# A nanobody against a type II secretion system F family protein

The target was a type II secretion system F family protein from Pseudomonadota.

Target sequence: SQLRARGLTPITVDPLAGAGLAQRSGRSMFVRRLSTQEQALFTRQLASLIVSGLPLDEALGALADQAERQYVHELLAGIRAEVMGGSSLSVALAQHPKDFPDIYRALVSAGEHSGNLGVVLERLATYIETRNALTS

Starting nanobody: EVQLVESGGGLVQPGGSLRLSCAASGGTISNDVMGWFRQAPGKEREFVAAILIYAGITAYADSVKGRFTISADNSKNTAYLQMNSLKPEDTAVYYCAKFIGGPDFDWGQGTLVTVSS

Modelled complex:
């Protein structure tokens, strides 16, 4: 849970203030794990590309190239490398269990085996986005 | 916050069946990602089954595929794990969980299943 009622940065900051916004940048640059927001964004963006028909390795490359944090870039590049080496997405994600828990990976695997990966990713993205919005 | 309470555990002979229930309160589960995990003595908690309730999509650990079925009944705000053809290696405390996003889950307190002759 969060106790940071006002999460403001100052000023002359003027910043912003905003409670939740003020904490988004500095500290997360050192965290070697996806935030929930980053997990949601990855899931949504990958879903969109897969539904559009882009091959998985190309989708992962595009997302890695656009990643804002170096950790996210390295993570997605590593996942892409596994997929290019012949691993399924779920197997590649298993190398990063802190970022993609068992339940996430199991649902992805079910989608891969049934030919419904895009649908699974779309529904996971919607769910994670909804939960993330409720906590911000 | 959703509160999760498991029930239905007990002692059963090999080859038998049990149905576990996970009753949720403090929120509905109709749009949730729910799962079951288990922890045998001296082992780490392991994934058993998941359901994306909104879409009806299910997934299973390889060790339970074909024997266990996860489901949900939205009218009762309850998820279920039907366990058939039980084996001694299925003996564990079974936990219901709600995936929250990121690495986070809400957990129930567990229900013991013992499979023994």
């Amino acid at each position: 849970s969060q106790l940071r009622a006002r999460g403001l940065t100052p000023i002359t900051v003027d910043p912003l203030a905003g409670a939740g916004l003020a904490q988004r940048s500095g500290r997360s640059m050192f965290v070697r794990r996806l935030s929930t927001q980053e997990q949601a964004l990855f899931t949504r963006q990958l879903a969109s590309l897969i539904v559009s028909g882009l091959p998985l390795d190309e989708a992962l490359g595009a997302l890695a190239d656009q990643a804002e944090r170096q950790y996210v870039h390295e993570l997605l590049a590593g996942i892409r490398a596994e997929v290019m080496g012949g691993s399924s997405l779920s197997v590649a994600l298993a190398q990063h269990p802190k970022d993609f828990p068992d339940i996430y990976r199991a649902l992805v695997s079910a989608g891969e085996h049934s030919g419904n990966l895009g649908v699974v990713l779309e529904r996971l993205a919607t769910y994670i986005e909804t939960r993330n919005a409720l906590t911000s | 916050e959703v509160q999760l309470v498991e029930s239905g555990g007990g002692l059963v002979q090999p080859g038998g069946s049990l149905r576990l229930s996970c009753a949720a309160s403090g929120g509905t589960i109709s749009n949730d990602v729910m799962g079951w995990f288990r922890q045998a003595p001296g082992k780490e908690r392991e994934f058993v089954a998941a359901i994306l309730i909104y879409a009806g999509i299910t997934a299973y650990a390889d060790s339970v595929k074909g024997r266990f079925t996860i489901s949900a009944d939205n009218s009762k705000n309850t998820a279920y794990l039907q366990m058939n053809s039980l084996k001694p290696e299925d003996t564990a405390v079974y936990y219901c969980a709600k995936f929250i996003g990121g690495p986070d889950f809400d957990w129930g307190q567990g229900t013991l299943v013992t499979v023994s002759s």

Structures and outcomes alike were computed, not measured: each replacement was judged from a modelled complex and the confidence placed in its interface. Residues are numbered sequentially along each chain.

## 1. F99I

F99 sat in CDR3, where its ring lay against the target's I103, Y104, Y127 and I128, while its backbone hydrogen-bonded to Y127. The first mutant replaced this phenylalanine with isoleucine. It was predicted to be strongly deleterious, and the starting design remained the baseline. The model did not place I99 with confidence, so its new contacts could not be read. Isoleucine is apolar but has no aromatic ring, which probably mattered beside two target tyrosines.

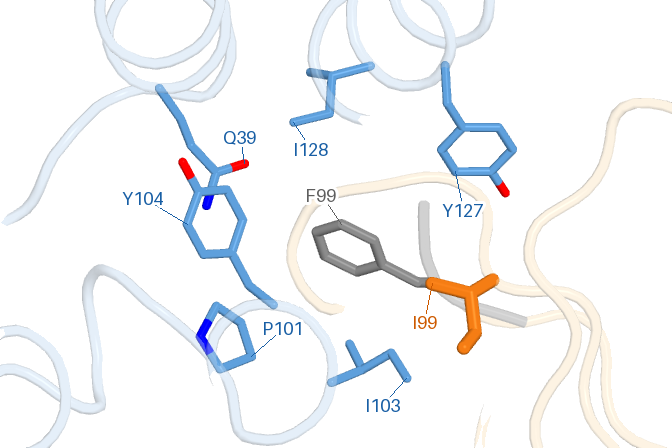
F99I in close-up, with the old side chain in gray, the new one in orange and target residues, including I103, Y104, Y127 and I128, in blue. In every panel, a dashed line is a polar contact in that particular model; only those that persist from model to model count as bonds in the text.

## 2. V33I/F99W

The second mutant joined a CDR1 replacement, V33I, to a different CDR3 replacement, F99W. V33 had touched the target's I103 and Y127; F99 had the contacts described above. The double mutant outperformed the baseline in silico and became the new baseline. I33 also reached the target's L107, and W99 added P101 while keeping the backbone hydrogen bond to Y127. Some contacts made by D32, A50 and L52 were lost. The larger apolar side chains probably covered more of this greasy surface, although the pair did not show how much each contributed.

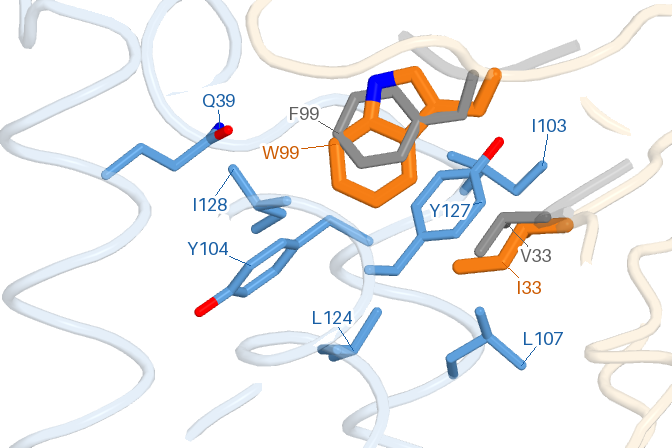
V33I and F99W in close-up, with target residues including I103, L107, Y104 and Y127.

## 3. K98T/G102Y

Both replacements fell in CDR3. The binder's K98 lay near the target's R131, a pairing of like charges, and G102 used its backbone to hydrogen-bond to the target's Q39. The mutant carried threonine at 98 and tyrosine at 102. It underperformed the baseline by a wide margin in silico and was not carried forward. T98 only grazed Y127 and R131. Y102 touched the target's R33, Q39, K98, D99 and P101, and its side chain hydrogen-bonded to the backbone of the target's K98, but the backbone bond to Q39 was gone. That loss may have contributed; the added contacts alone would have suggested a better result.

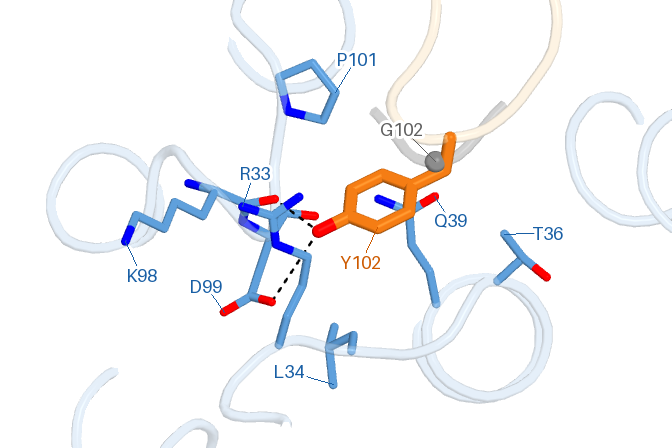
G102Y in close-up, with target residues including R33, Q39, K98, D99 and P101.

## 4. D32N/F105Q

In the baseline, D32 of CDR1 formed a salt bridge with the target's R131, and F105 of CDR3 rested on P101 and I103. Here they became asparagine and glutamine. The mutant was predicted to be deleterious, so the baseline stood. N32 hydrogen-bonded to Y127 and R131, whereas Q105 kept I103 but lost P101. Around them, F37 and A55 gained contacts, while I33 and F47 each lost I103. Polar glutamine was probably a poorer match than phenylalanine for P101 and I103, but the two replacements were not tested apart.

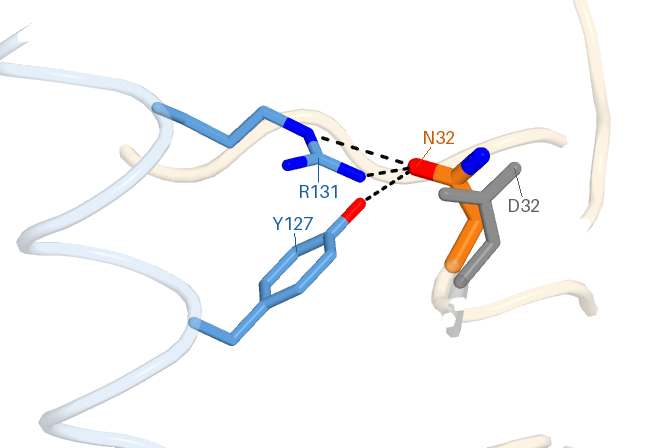
D32N in close-up, with the target's Y127 and R131.

## 5. G101D/F105I

This mutant returned to position 105, now with isoleucine, and placed aspartate at the neighboring CDR3 position 101. G101 had made only light contact with the target's Q39, while F105 had covered P101 and I103. The pair was predicted to be strongly deleterious, and the baseline was kept. D101 settled on no target residue, and I105 touched Y127 instead of its former partners. I33 and A50 also lost I103. Isoleucine's smaller, non-aromatic side chain may have been a poor substitute for phenylalanine, though D101 could equally have been at fault.

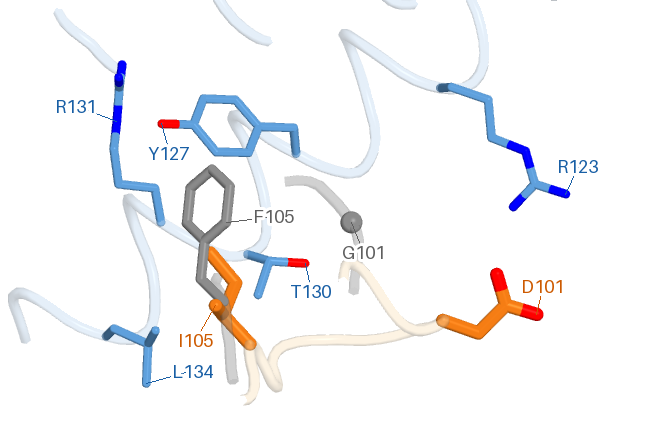
G101D and F105I in close-up, the old binder laid onto the new pose, with target residues including R123, Y127 and R131.

## 6. I33F/Y54E

I33 touched the target's I103, L107 and Y127. Y54, in CDR2, lay on R123, and its side chain hydrogen-bonded to that residue's backbone. The mutant put phenylalanine at 33 and glutamate at 54. It underperformed in silico by a large margin and was dropped. F33 kept its predecessor's contacts and added L124, and E54 formed the salt bridge with R123 that opposite charges would suggest. Elsewhere, W99 gained L124, but F47 lost I103 and the backbone bond from G102 to Q39 disappeared. Phenylalanine's extra bulk may have disturbed its surroundings; the new salt bridge evidently did not make up for the losses.

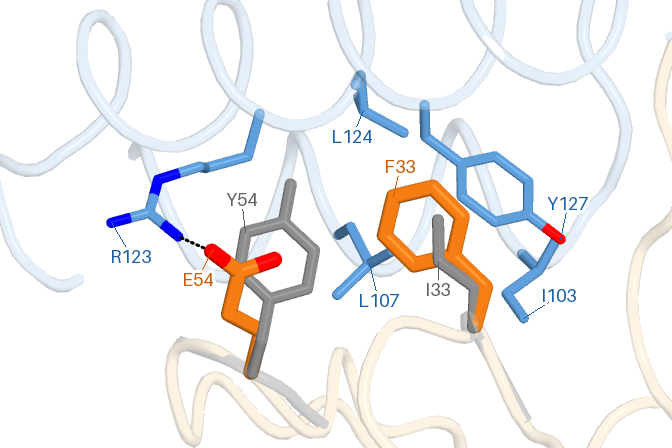
I33F and Y54E in close-up, the old binder laid onto the new pose, with the target's I103, L107, R123, L124 and Y127.

## 7. A59I/K98T

A59, in CDR2, was a small residue set against the target's A106 and L107. It was replaced with isoleucine, while K98, still near R131, again became threonine. The mutant was predicted to be strongly deleterious, leaving the baseline unchanged. Neither new side chain was placed with confidence, so no contacts could be compared. Isoleucine may have been too large for the space that alanine had occupied, but the simultaneous loss of K98 left the cause open.

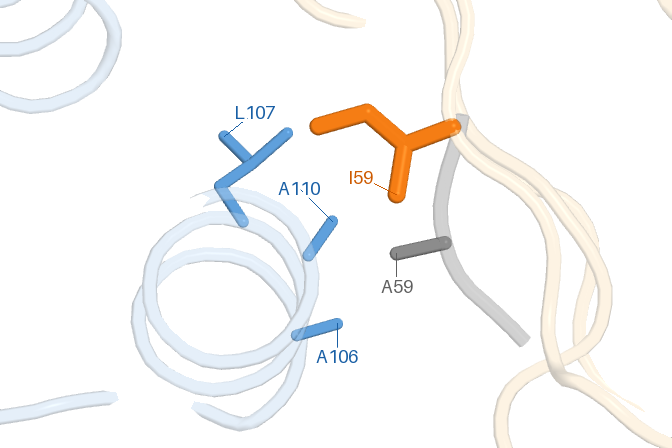
A59I in close-up, with the target's A106, L107 and A110.

## 8. Y54S

Position 54 was now tested alone, with serine in place of tyrosine. As before, Y54 lay on the target's R123 and its side chain hydrogen-bonded to the backbone there. The replacement was predicted to be beneficial, and S54 entered the baseline. The small serine only brushed R123, and the hydrogen bond was lost. The contacts therefore did not explain the gain; they showed only that the tyrosine's interactions were dispensable in the model.

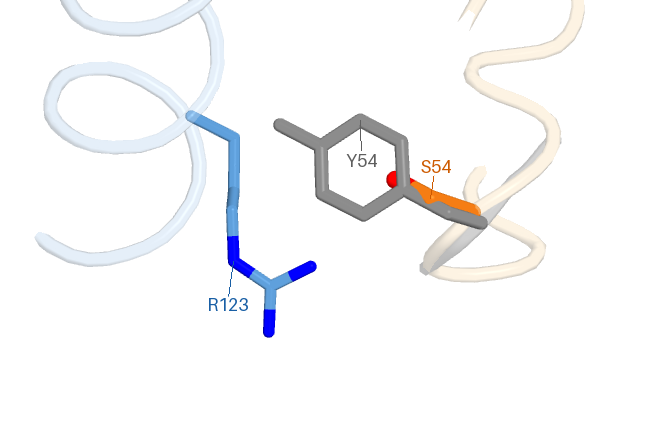
Y54S in close-up, with the target's R123.

## 9. N31V/G102L

N31, in CDR1, lightly touched the target's Y127, and G102 still offered its backbone hydrogen bond to Q39. Valine and leucine took their places. The mutant underperformed the baseline in silico and was set aside. V31 made the same light contact as N31. L102 touched Q39 and P101, but the backbone bond was lost, and F105 no longer reached P101. An apolar side chain beside polar Q39 was probably a poor exchange for that hydrogen bond, although N31V could not be excluded as a contributor.

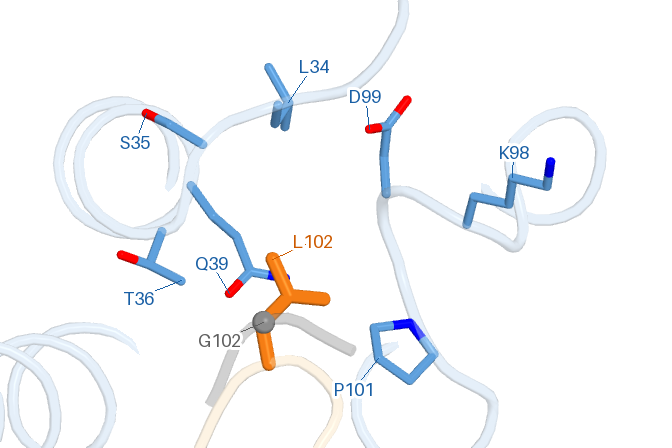
G102L in close-up, with target residues including Q39, K98, D99 and P101.

## 10. D32S/I100L

By this stage, D32 only lightly touched the target's Y127 and R131 in the modelled baseline, with no salt bridge. I100, in CDR3, made similarly light contact with the same two residues. The mutant combined serine at 32 with leucine at 100. It was predicted to be beneficial, and both replacements were carried forward. S32 grazed only Y127, while L100 kept the light contacts of I100. Nothing in these small changes accounted for the improvement, and the pair did not reveal which replacement was responsible.

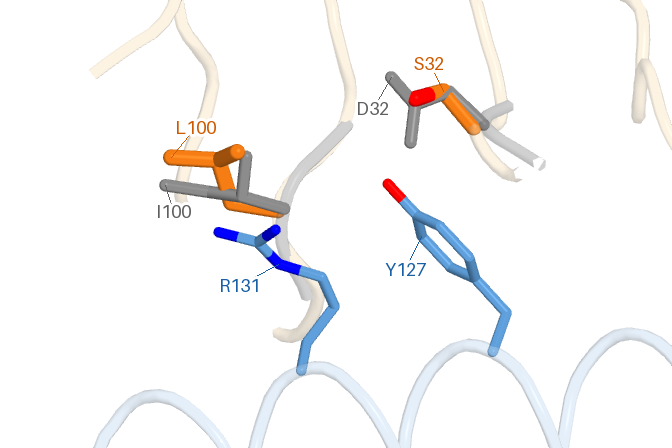
D32S and I100L in close-up, with the target's Y127 and R131.

## 11. K98P/G101I

K98 remained close to the target's R131, and G101 lightly touched T36, Q39 and Y127. The next mutant replaced them with proline and isoleucine. It was predicted to be strongly deleterious, and the baseline was retained. The binder shifted its pose: P98 only skimmed Y127, and I101 found no lasting contact. I33 lost I103, F105 lost P101, and G102 lost its backbone bond to Q39, while F37 gained I103. Isoleucine's bulk in place of glycine may have helped displace the loop, but K98P was an equally possible cause.

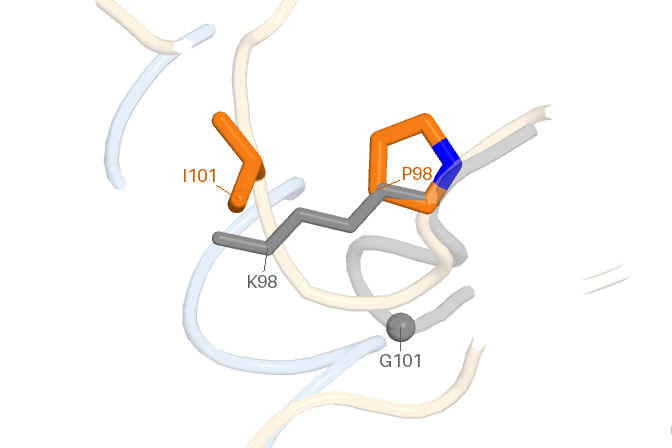
G101I and K98P in close-up, the old binder laid onto the new pose, with no target residue close enough to be drawn.

## 12. G35P/G101S

G35, in CDR1, lightly touched the target's I103; G101 had the same light contacts as before. They became proline and serine. This mutant also fell far below the baseline in silico and was not kept. P35 made firmer contact with I103, and S101 lightly touched R131 and N132. Yet F47 lost I103, F105 lost P101, and the backbone bond from G102 to Q39 vanished. Even serine's small side chain may have been unwelcome at 101, though G35P could also have caused the disruption.

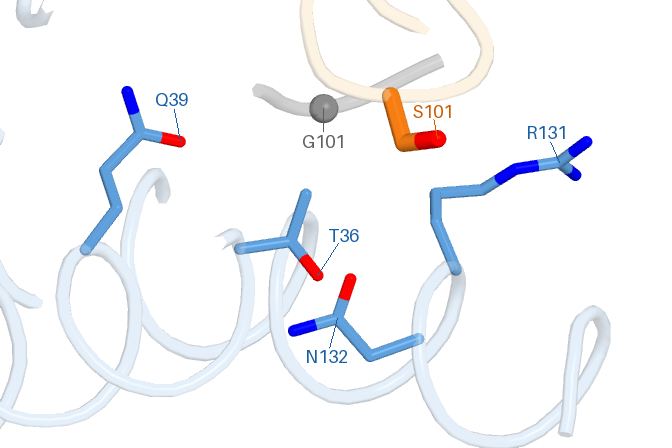
G101S in close-up, with the target's T36, Q39, R131 and N132.

## 13. S32Y/I33L

Two neighbors in CDR1 changed together. S32 only grazed the target's Y127, whereas I33 touched I103, L107 and Y127. Tyrosine and leucine replaced them. The mutant was predicted to be neutral, so the baseline was left as it was. Y32 lightly touched Y127 and R131. L33 kept all three of I33's contacts and added a backbone hydrogen bond to Y127; L52 and I57 also gained contacts. Leucine and isoleucine are similar in size and polarity, which probably explained why the exchange at 33 was tolerated.

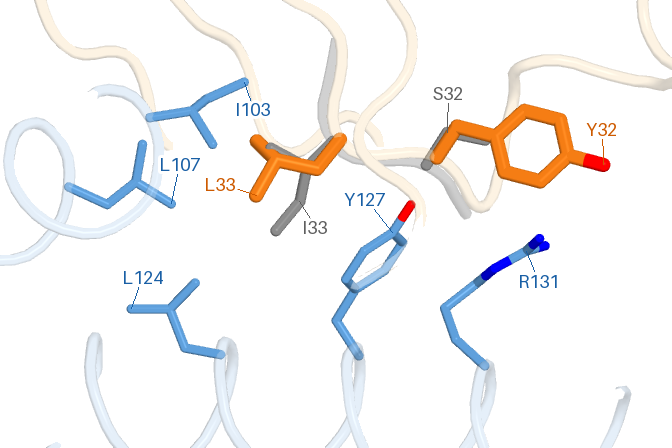
S32Y and I33L in close-up, with target residues including I103, L107, Y127 and R131.

## 14. G101Y

This mutant tested position 101 alone, with tyrosine replacing the glycine that lightly touched the target's T36, Q39 and Y127. It was predicted to be strongly deleterious, and G101 stayed in the baseline. Y101 lay against T36 and T135, but G102 lost its backbone bond to Q39. The large side chain probably disturbed the neighboring contact, at a cost its own contacts did not repay.

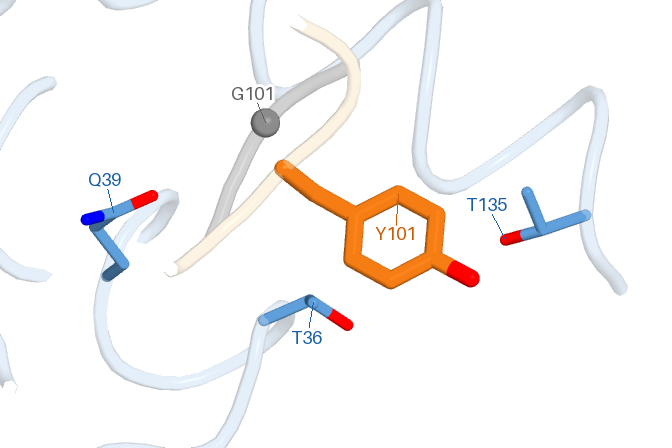
G101Y in close-up, with the target's T36, Q39 and T135.

## 15. S54W

Position 54 was also revisited alone, with tryptophan replacing the serine that barely reached the target's R123. The mutant was predicted to be neutral, and S54 was retained. W54 touched R123 and Y127, and L52 gained L107. The extra contacts brought no predicted advantage, and the contacts themselves did not show why.

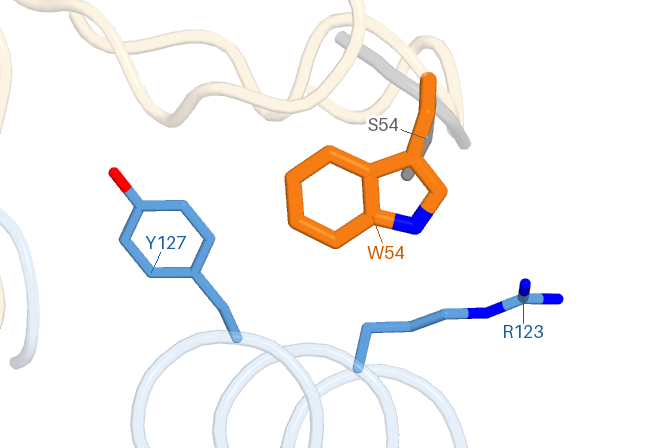
S54W in close-up, with the target's R123 and Y127.

## The final design

The overall best was the D32S/I100L mutant, which also carried V33I, F99W and Y54S. It was predicted to be far better than the starting design, with a confidently modelled interface.

Final nanobody: EVQLVESGGGLVQPGGSLRLSCAASGGTISNSIMGWFRQAPGKEREFVAAILISAGITAYADSVKGRFTISADNSKNTAYLQMNSLKPEDTAVYYCAKWLGGPDFDWGQGTLVTVSS

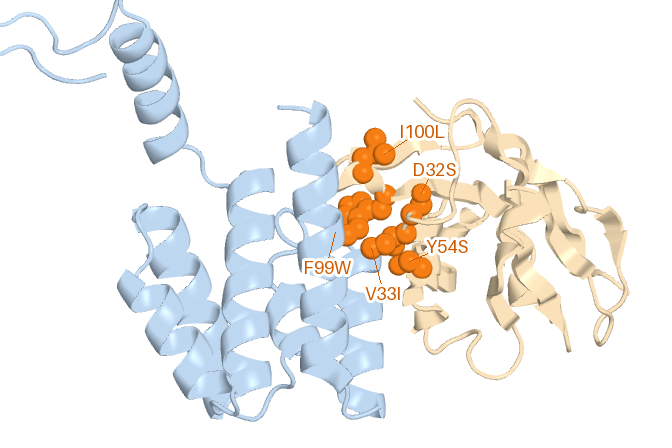
The whole final complex, with the target in pale blue, the binder in pale orange and the side chains that differ from the start as orange spheres.

## What this target wants from a binder

The predictions favored an apolar, partly aromatic binder surface against the target's P101, I103, Y104, L107, Y127 and I128. Position 99 needed a large aromatic side chain: tryptophan was part of a beneficial pair, while isoleucine alone was strongly deleterious. Position 33 suited isoleucine or leucine; phenylalanine there appeared only in a failed pair. Phenylalanine was the safest choice at 105, since glutamine and isoleucine both appeared in deleterious pairs, and alanine was the safest at 59, where the larger isoleucine was tested only alongside K98T.

Glycine was favored at 101: tyrosine failed there alone, and aspartate, isoleucine and serine failed in pairs. Glycine was also favored at 102, where its backbone could bond to the target's Q39; tyrosine and leucine lost that bond, again in pairs. K98 was best left alone despite its nearness to R131, because every mutant that replaced it fared far worse, though always with a second change. G35P likewise carried a warning, not a verdict.

Positions 32 and 54 were more permissive. Serine at 54 was beneficial alone and tryptophan neutral, while the glutamate that bridged to R123 belonged to a failed pair. At 32, serine came with a gain and tyrosine with no change, each in a pair. The broader lesson was to avoid judging a replacement by its new contacts alone: several mutants gained them while losing predicted quality elsewhere.